# Shaping a nanobody against a thioredoxin-like domain

The starting design is a nanobody (VHH) of 121 residues, and modelling finds no convincing way to seat it on its target, a thioredoxin-like fold domain-containing protein from Gammaproteobacteria. Every statement about binding here, like every structure, comes from computation and not from experiment.

Target sequence: MKKITVYGSGCAACHKLKKLVENLIKENNVTAEVQYSDNFAEMAKLGILSVPAIAIDGQVKSSGSIPKRDEILKWLI

Starting nanobody: QVQLVESGGGLVQAGGSLRLSCTASGYDLSKMAMAWYRQAPGKERELVAAIMTDGFTSYADSVKGRFTISRDNTKNTVSLQMDSLKPEDTAVYYCNAIARLTPNGPGEDFWGQGTQVTVSS

The predicted pose of the binder on its target:
Amino acid sequence: MKKITVYGSGCAACHKLKKLVENLIKENNVTAEVQYSDNFAEMAKLGILSVPAIAIDGQVKSSGSIPKRDEILKWLI
Amino acid sequence: QVQLVESGGGLVQAGGSLRLSCTASGYDLSKMAMAWYRQAPGKERELVAAIMTDGFTSYADSVKGRFTISRDNTKNTVSLQMDSLKPEDTAVYYCNAIARLTPNGPGEDFWGQGTQVTVSS
Repeated sequence: MKKITVYGSGCAACHKLKKLVENLIKENNVTAEVQYSDNFAEMAKLGILSVPAIAIDGQVKSSGSIPKRDEILKWLI
Repeated sequence: QVQLVESGGGLVQAGGSLRLSCTASGYDLSKMAMAWYRQAPGKERELVAAIMTDGFTSYADSVKGRFTISRDNTKNTVSLQMDSLKPEDTAVYYCNAIARLTPNGPGEDFWGQGTQVTVSS
């Protein structure tokens, strides 16, 4: 089971990334747990300097922009 | 070598204001996430306020509405405006910076030496 964390501070782009990830999981029947965090100390430990960001199983895959749909799918499957 | 120097601390009466400043050298502040932490005697260091490279801010619940973090990248400075100060705000305040010094490298932590804020009743 993949553990997915979407990092944000409530911005519109952060909500868009959250929704995009949720839709992709549902559409592709991915077994994953999705979490949402605005915890600065956690982001700092991971080297996340801008939002939105996404980490999968503790590995940051993107920060500061919304990744393309296909890129996210590659990380999920 | 990134260096952070805090200033602006001091003694102030409850209800008063102080403005803390943190000036960075050795790296471009605009590429850093910045935070203020504080540590009161006998307590653990706690996050007070943070500002991301894209300008998003975060505050501890205990200071929301009273403290404001801001940055001036032209002066390589981050500031904490502290209004409506209370005795429980008494602590050493530390500037913290997180930077990625190499592409795809880890975030690197940098800390100032701290500045004392004392709020008397």

Residues are numbered sequentially along each chain, not by an antibody convention. Each trial alters the nanobody and is compared with the baseline, the best design up to that point.

## The binder's CDR surface

Trial 1 combines M52V and F56W in CDR2 with R100L in CDR3. With the baseline unplaced, none of the original residues has a known partner. Predicted binding is weaker. The variant also lacks a reliable pose, so the loss cannot be traced to any one substitution.

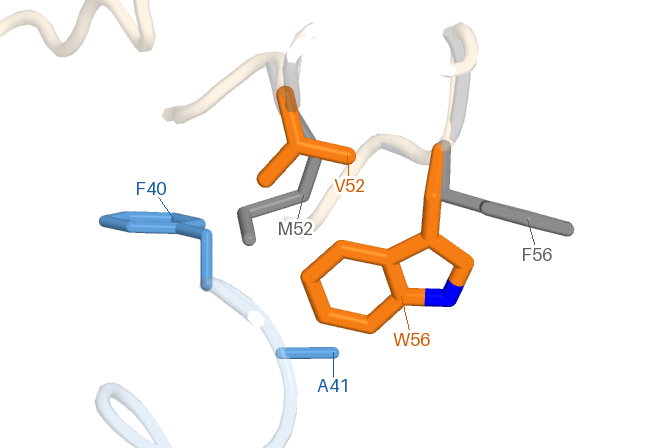
F56W and M52V near target F40 and A41, with the old binder laid onto the new pose; in close-ups, old side chains are gray, new ones orange and target residues blue. In every panel, a dashed line is a polar contact in that particular model; only those that persist from model to model count as bonds in the text.

Trial 2 makes A33T in CDR1, where the alanine has no assignable contacts. The modelled interface deteriorates, and the binder remains unplaced. Threonine adds a branch and a hydroxyl group, which the position may have no room for.

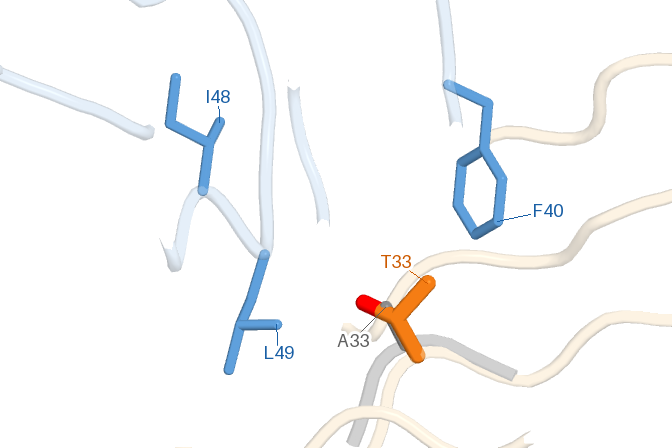
A33T with target F40, I48 and L49.

Trial 3 replaces the same alanine with asparagine, A33N. This substitution is predicted to weaken binding, again without a settled pose. Both replacements are larger and more polar than alanine, so either property could be responsible.

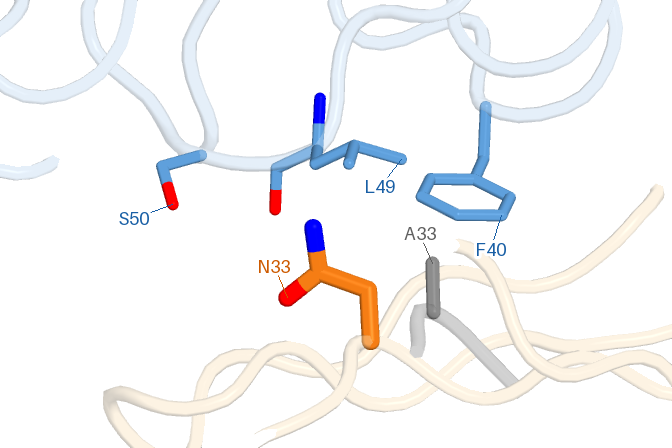
A33N with target F40, L49 and S50.

Trial 4 tests A50L at the start of CDR2, another alanine with no established partner. Predicted binding is weaker. Leucine offers more hydrophobic surface, but no dependable pose emerges to show why that fails to help.

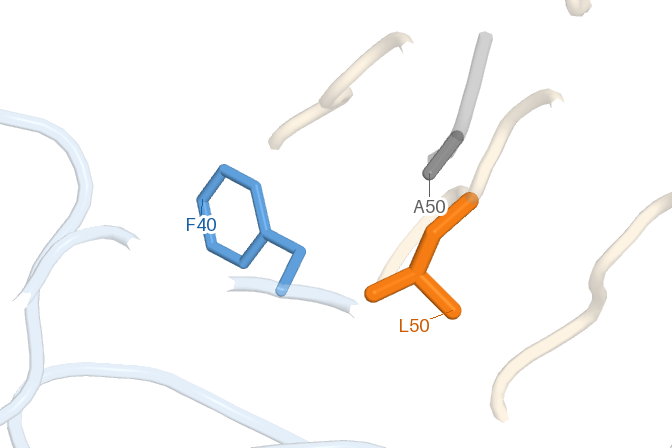
A50L with target F40.

## CDR2 position 54 and the surrounding loops

Trial 5 makes D54N, exchanging a CDR2 aspartate of unknown contacts for its neutral amide. The modelled interface improves, and this design becomes the baseline. The binder now has a defined pose, with N54 resting against target S50 and hydrogen bonding to the backbone of target V51. Asparagine keeps the shape of aspartate but drops the charge and can donate a hydrogen bond, which plausibly suits a close approach to the target's main chain.

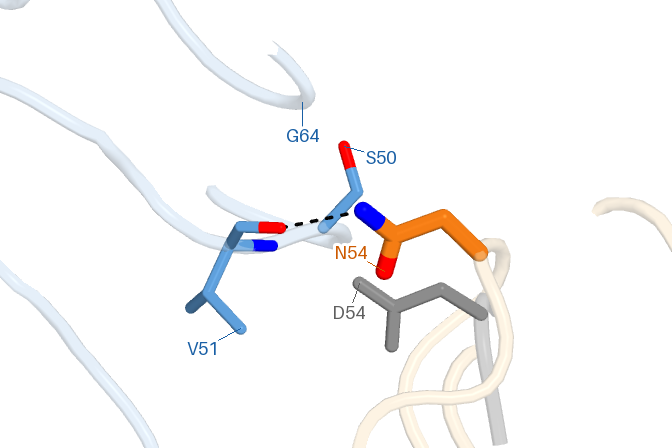
D54N with target S50, V51 and G64.

Trial 6 combines K31V and M34L in CDR1 with N54V. In the baseline, K31 grazes target L49, M34 grazes target F40, and N54 holds target S50 and V51. Predicted binding is much weaker, and the defined pose disappears. Valine's side chain cannot hydrogen bond, making N54V a natural suspect, although the CDR1 substitutions may contribute.

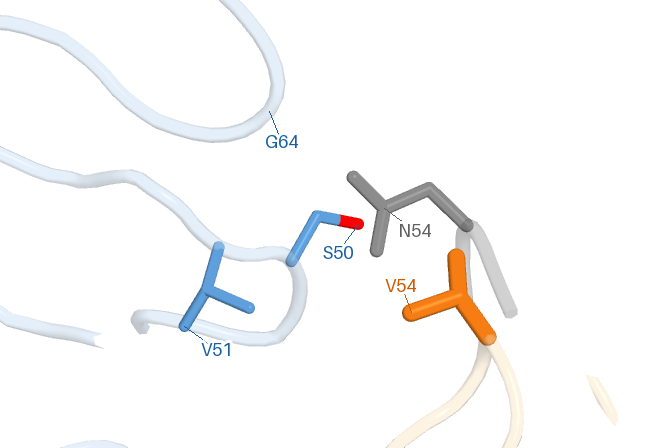
N54V with target S50, V51 and G64.

Trial 7 makes R100K in CDR3, where the arginine lies against target G47 and hydrogen bonds to its backbone. Predicted binding is essentially unchanged, and the baseline stays. Lysine only brushes target G47 and L49, and a backbone hydrogen bond between binder G107 and target A44 also goes. Neither hydrogen bond appears to be essential.

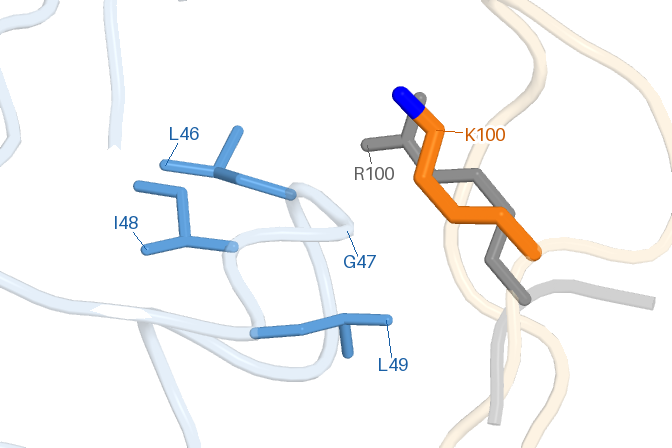
R100K with target L46, G47, I48 and L49.

Trial 8 brings together N54Y and S58D in CDR2 and A99I in CDR3. Beforehand, N54 engages target S50 and V51, S58 sits against target S9, and A99 skims target L49. The modelled interface deteriorates sharply, leaving no trustworthy pose. A bulky ring in place of the amide, a new charge beside target S9 or crowding at position 99 could each be the cause.

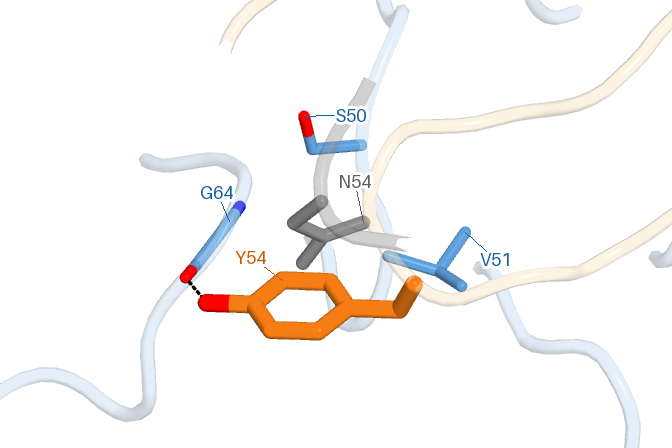
N54Y with target S50, V51 and G64.

## Side chains facing target V51, F40 and L49

Trial 9 makes F56P in CDR2, removing an aromatic ring that contacts target C11 and V51. The substitution is predicted to strengthen binding and is carried forward. Proline keeps the contact with V51 and gives up C11, so added contact does not explain the gain. Its ring restricts the backbone and may steady the turn that presents binder N54.

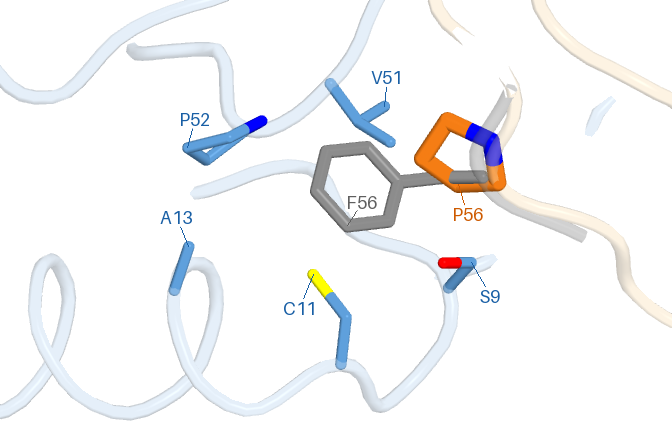
F56P with target S9, C11, A13, V51 and P52.

Trial 10 shortens a CDR3 side chain with I98V. The isoleucine lies against target F40, A44 and L49, a hydrophobic patch spanning a helix and the following loop. Predicted binding is stronger, and V98 joins the baseline. Valine reaches the same three residues with one carbon fewer, perhaps letting the surfaces fit together with less crowding.

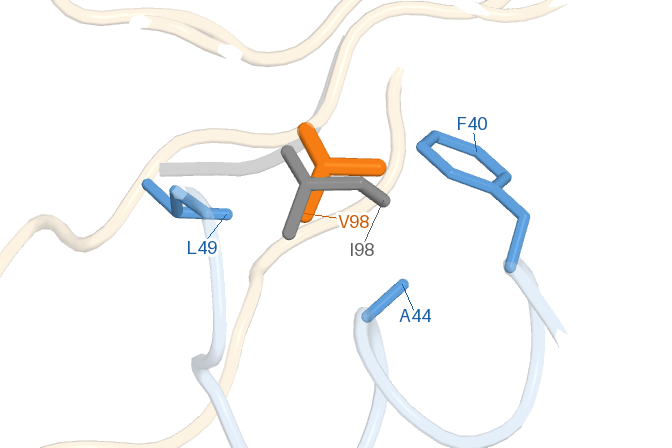
I98V with target F40, A44 and L49.

Trial 11 makes a substitution in each CDR: L29V, T53V and G107A. L29 has no lasting contact with the target. T53 lies against target L49 and hydrogen bonds to its backbone through both main chain and side chain, while G107 forms a backbone hydrogen bond with target A44. The modelled interface improves, and all three substitutions are kept.

V29 still has no steady partner, and A107 merely grazes target A44 and G47. V53 loses the hydroxyl's hydrogen bond but retains the main-chain bond and the packing. A nonpolar group may suit the neighboring leucine, but the contacts do not explain the gain, and no substitution can be credited alone.

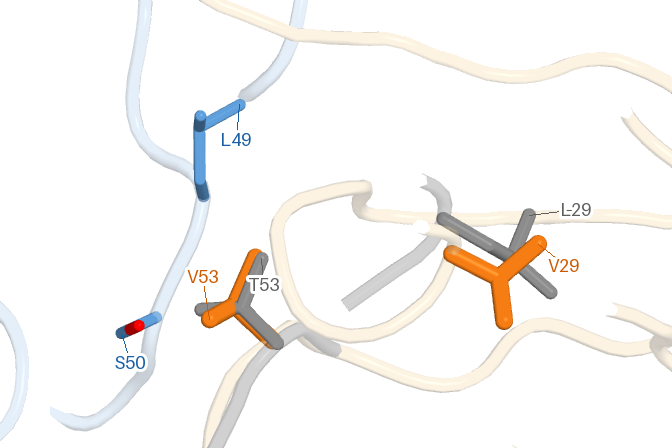
T53V and L29V with target L49 and S50.

Trial 12 makes A35N at the end of CDR1, where the alanine sits against target F40. This is predicted to weaken binding greatly. The asparagine only brushes target A44, and binder A33 and V98 lose F40 as well. New contacts form between binder L47 and target A41, binder M52 and target M43, and binder S58 and target F40. The rearrangement suggests that a larger, polar side chain displaces the phenyl ring from its seat, and that the new contacts are poor compensation.

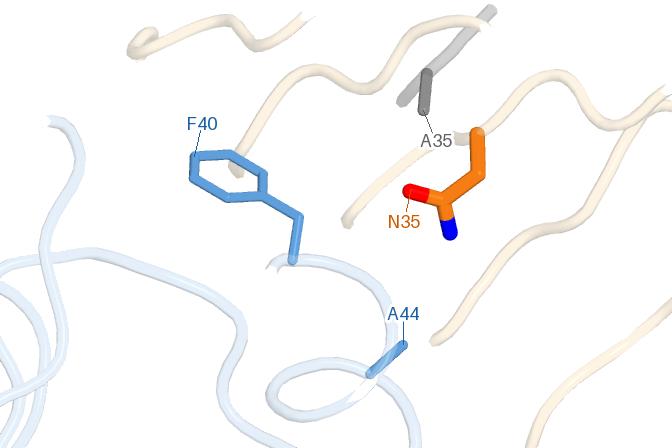
A35N with target F40 and A44.

## Along the target loops around S9 and L49

Trial 13 combines K31G in CDR1 with P56T and T57N in CDR2. K31 lightly touches target L49, P56 rests on target V51, and T57 grazes target S9. Predicted binding is much weaker. All three replacements keep the same partners, so contacts offer no explanation. Removing a proline and adding a glycine could loosen both loops, although the individual effects are unresolved.

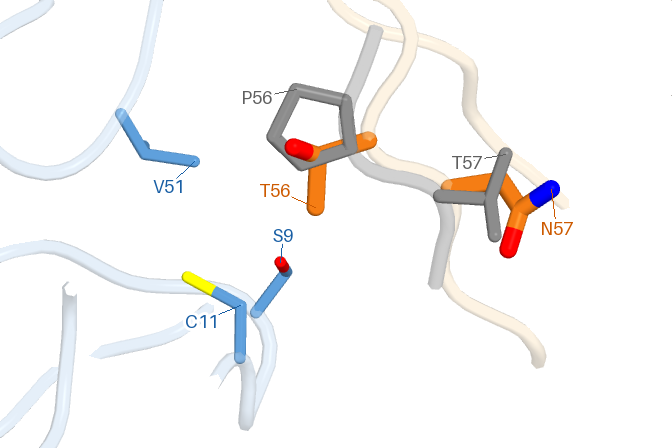
P56T and T57N with target S9, C11 and V51.

Trial 14 tests R100Y, where the baseline arginine hydrogen bonds to the backbone of target G47. The modelled interface is about as good as before, and the arginine stays. Tyrosine also bonds to that backbone and adds packing against target G47 and L49. With arginine, lysine and tyrosine performing similarly, this position seems to need neither a positive charge nor extra contact.

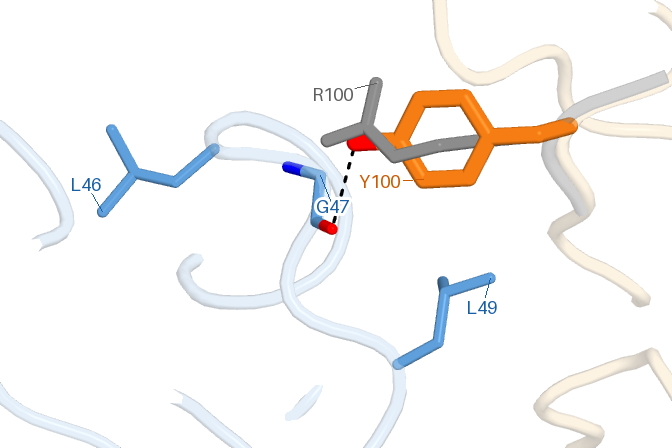
R100Y with target L46, G47 and L49.

Trial 15 makes T57E, replacing a CDR2 threonine that only skims target S9. Predicted binding hardly moves, and the baseline is retained. Glutamate touches S9 just as lightly, so its charge probably stays in solvent. This tolerance hints that position 57 was not the main problem in trial 13, though asparagine is not tested alone.

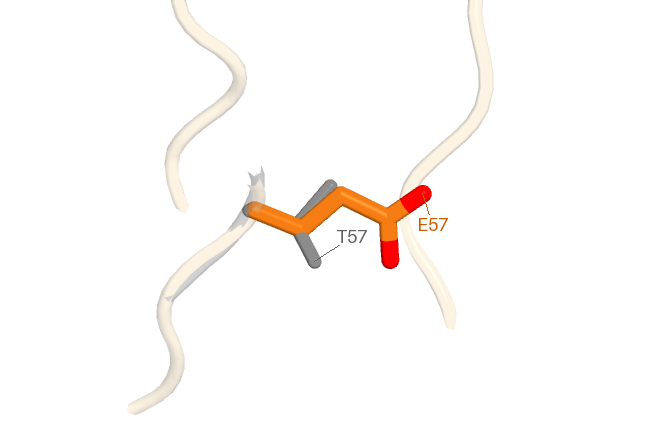
T57E, with no target residue close enough to be drawn.

Trial 16 makes V53M in CDR2. The valine lies against target L49, and their backbones share a hydrogen bond. Predicted binding stays about level, so valine remains. Methionine preserves both interactions. The main-chain bond is present with threonine, valine and methionine alike, which suggests that backbone placement matters more here than side-chain shape.

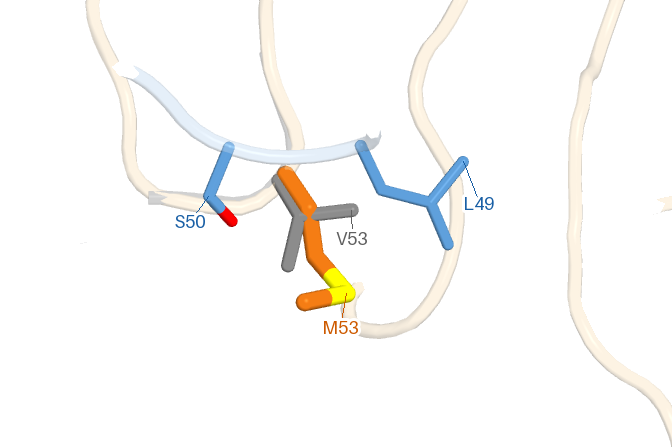
V53M with target L49 and S50.

## Binder positions 33 and 54

Trial 17 makes A33P in CDR1, where the alanine contacts target F40 and L49. The modelled interface deteriorates severely. Proline touches both residues too, but binder V98 loses target L49. Since threonine and asparagine also fared worse than alanine in the starting design, the simplest inference is a tight space that admits little more than a methyl group. Proline may also distort the local backbone.

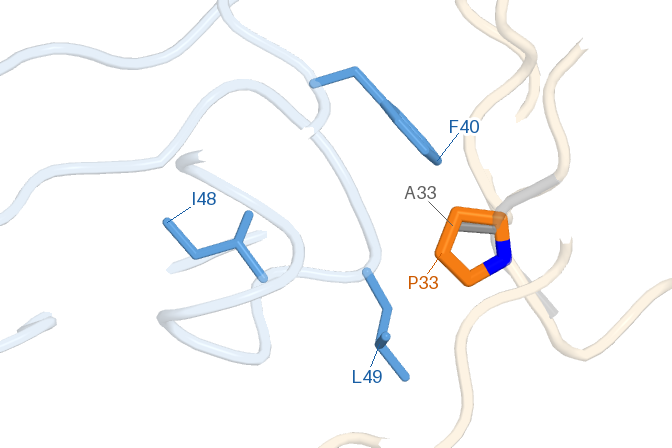
A33P with target F40, I48 and L49.

Trial 18 makes N54D, restoring the original aspartate where asparagine contacts target S50 and bonds to the backbone of target V51. Predicted binding is far weaker. Aspartate keeps both interactions and binder A107 gains contact with target G47, but binder V98 loses target F40 and A44. The likely cost is the charge, since a carboxylate is harder to strip of water than an amide. Together with trial 5, this shows the preference for asparagine in two different backgrounds.

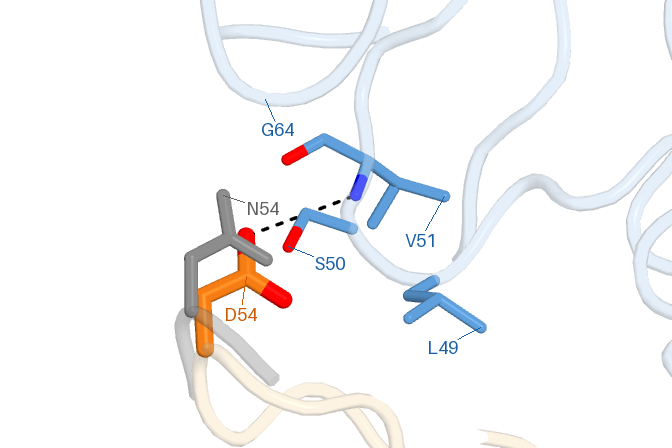
N54D with target L49, S50, V51 and G64.

## What this target asks of a binder

The best design overall is the baseline set in trial 11, carrying L29V, T53V, D54N, F56P, I98V and G107A. Its predicted binding is far stronger than that of the start, although confidence in the modelled interface is only moderate.

Final nanobody: QVQLVESGGGLVQAGGSLRLSCTASGYDVSKMAMAWYRQAPGKERELVAAIMVNGPTSYADSVKGRFTISRDNTKNTVSLQMDSLKPEDTAVYYCNAVARLTPNGPAEDFWGQGTQVTVSS

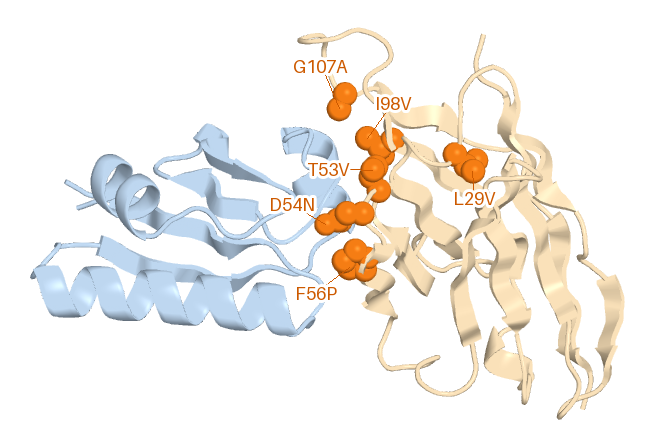
The whole final complex, with the target pale blue, the binder pale orange and side chains that differ from the start as orange spheres.

The predictions favor a compact, nonpolar seat for target F40, formed by binder A33, A35, L47, A50, M52 and V98, with A33, M52 and V98 also reaching target L49. Alanine is preferred to every replacement tried at binder positions 33, 35 and 50, and valine to isoleucine at 98.

They also favor a CDR2 that follows the target loop from L49 to V51. Binder position 53 supplies a main-chain hydrogen bond and accepts valine or methionine, position 54 does best with neutral asparagine, and position 56 prefers proline to phenylalanine. Binder S58 adds a contact with target S9, while positions 57 and 100 tolerate changes of charge and size.

The models argue against added bulk or polarity around target F40, proline at binder position 33 and aspartate at 54. On this surface, they reward a close fit more than additional contacts.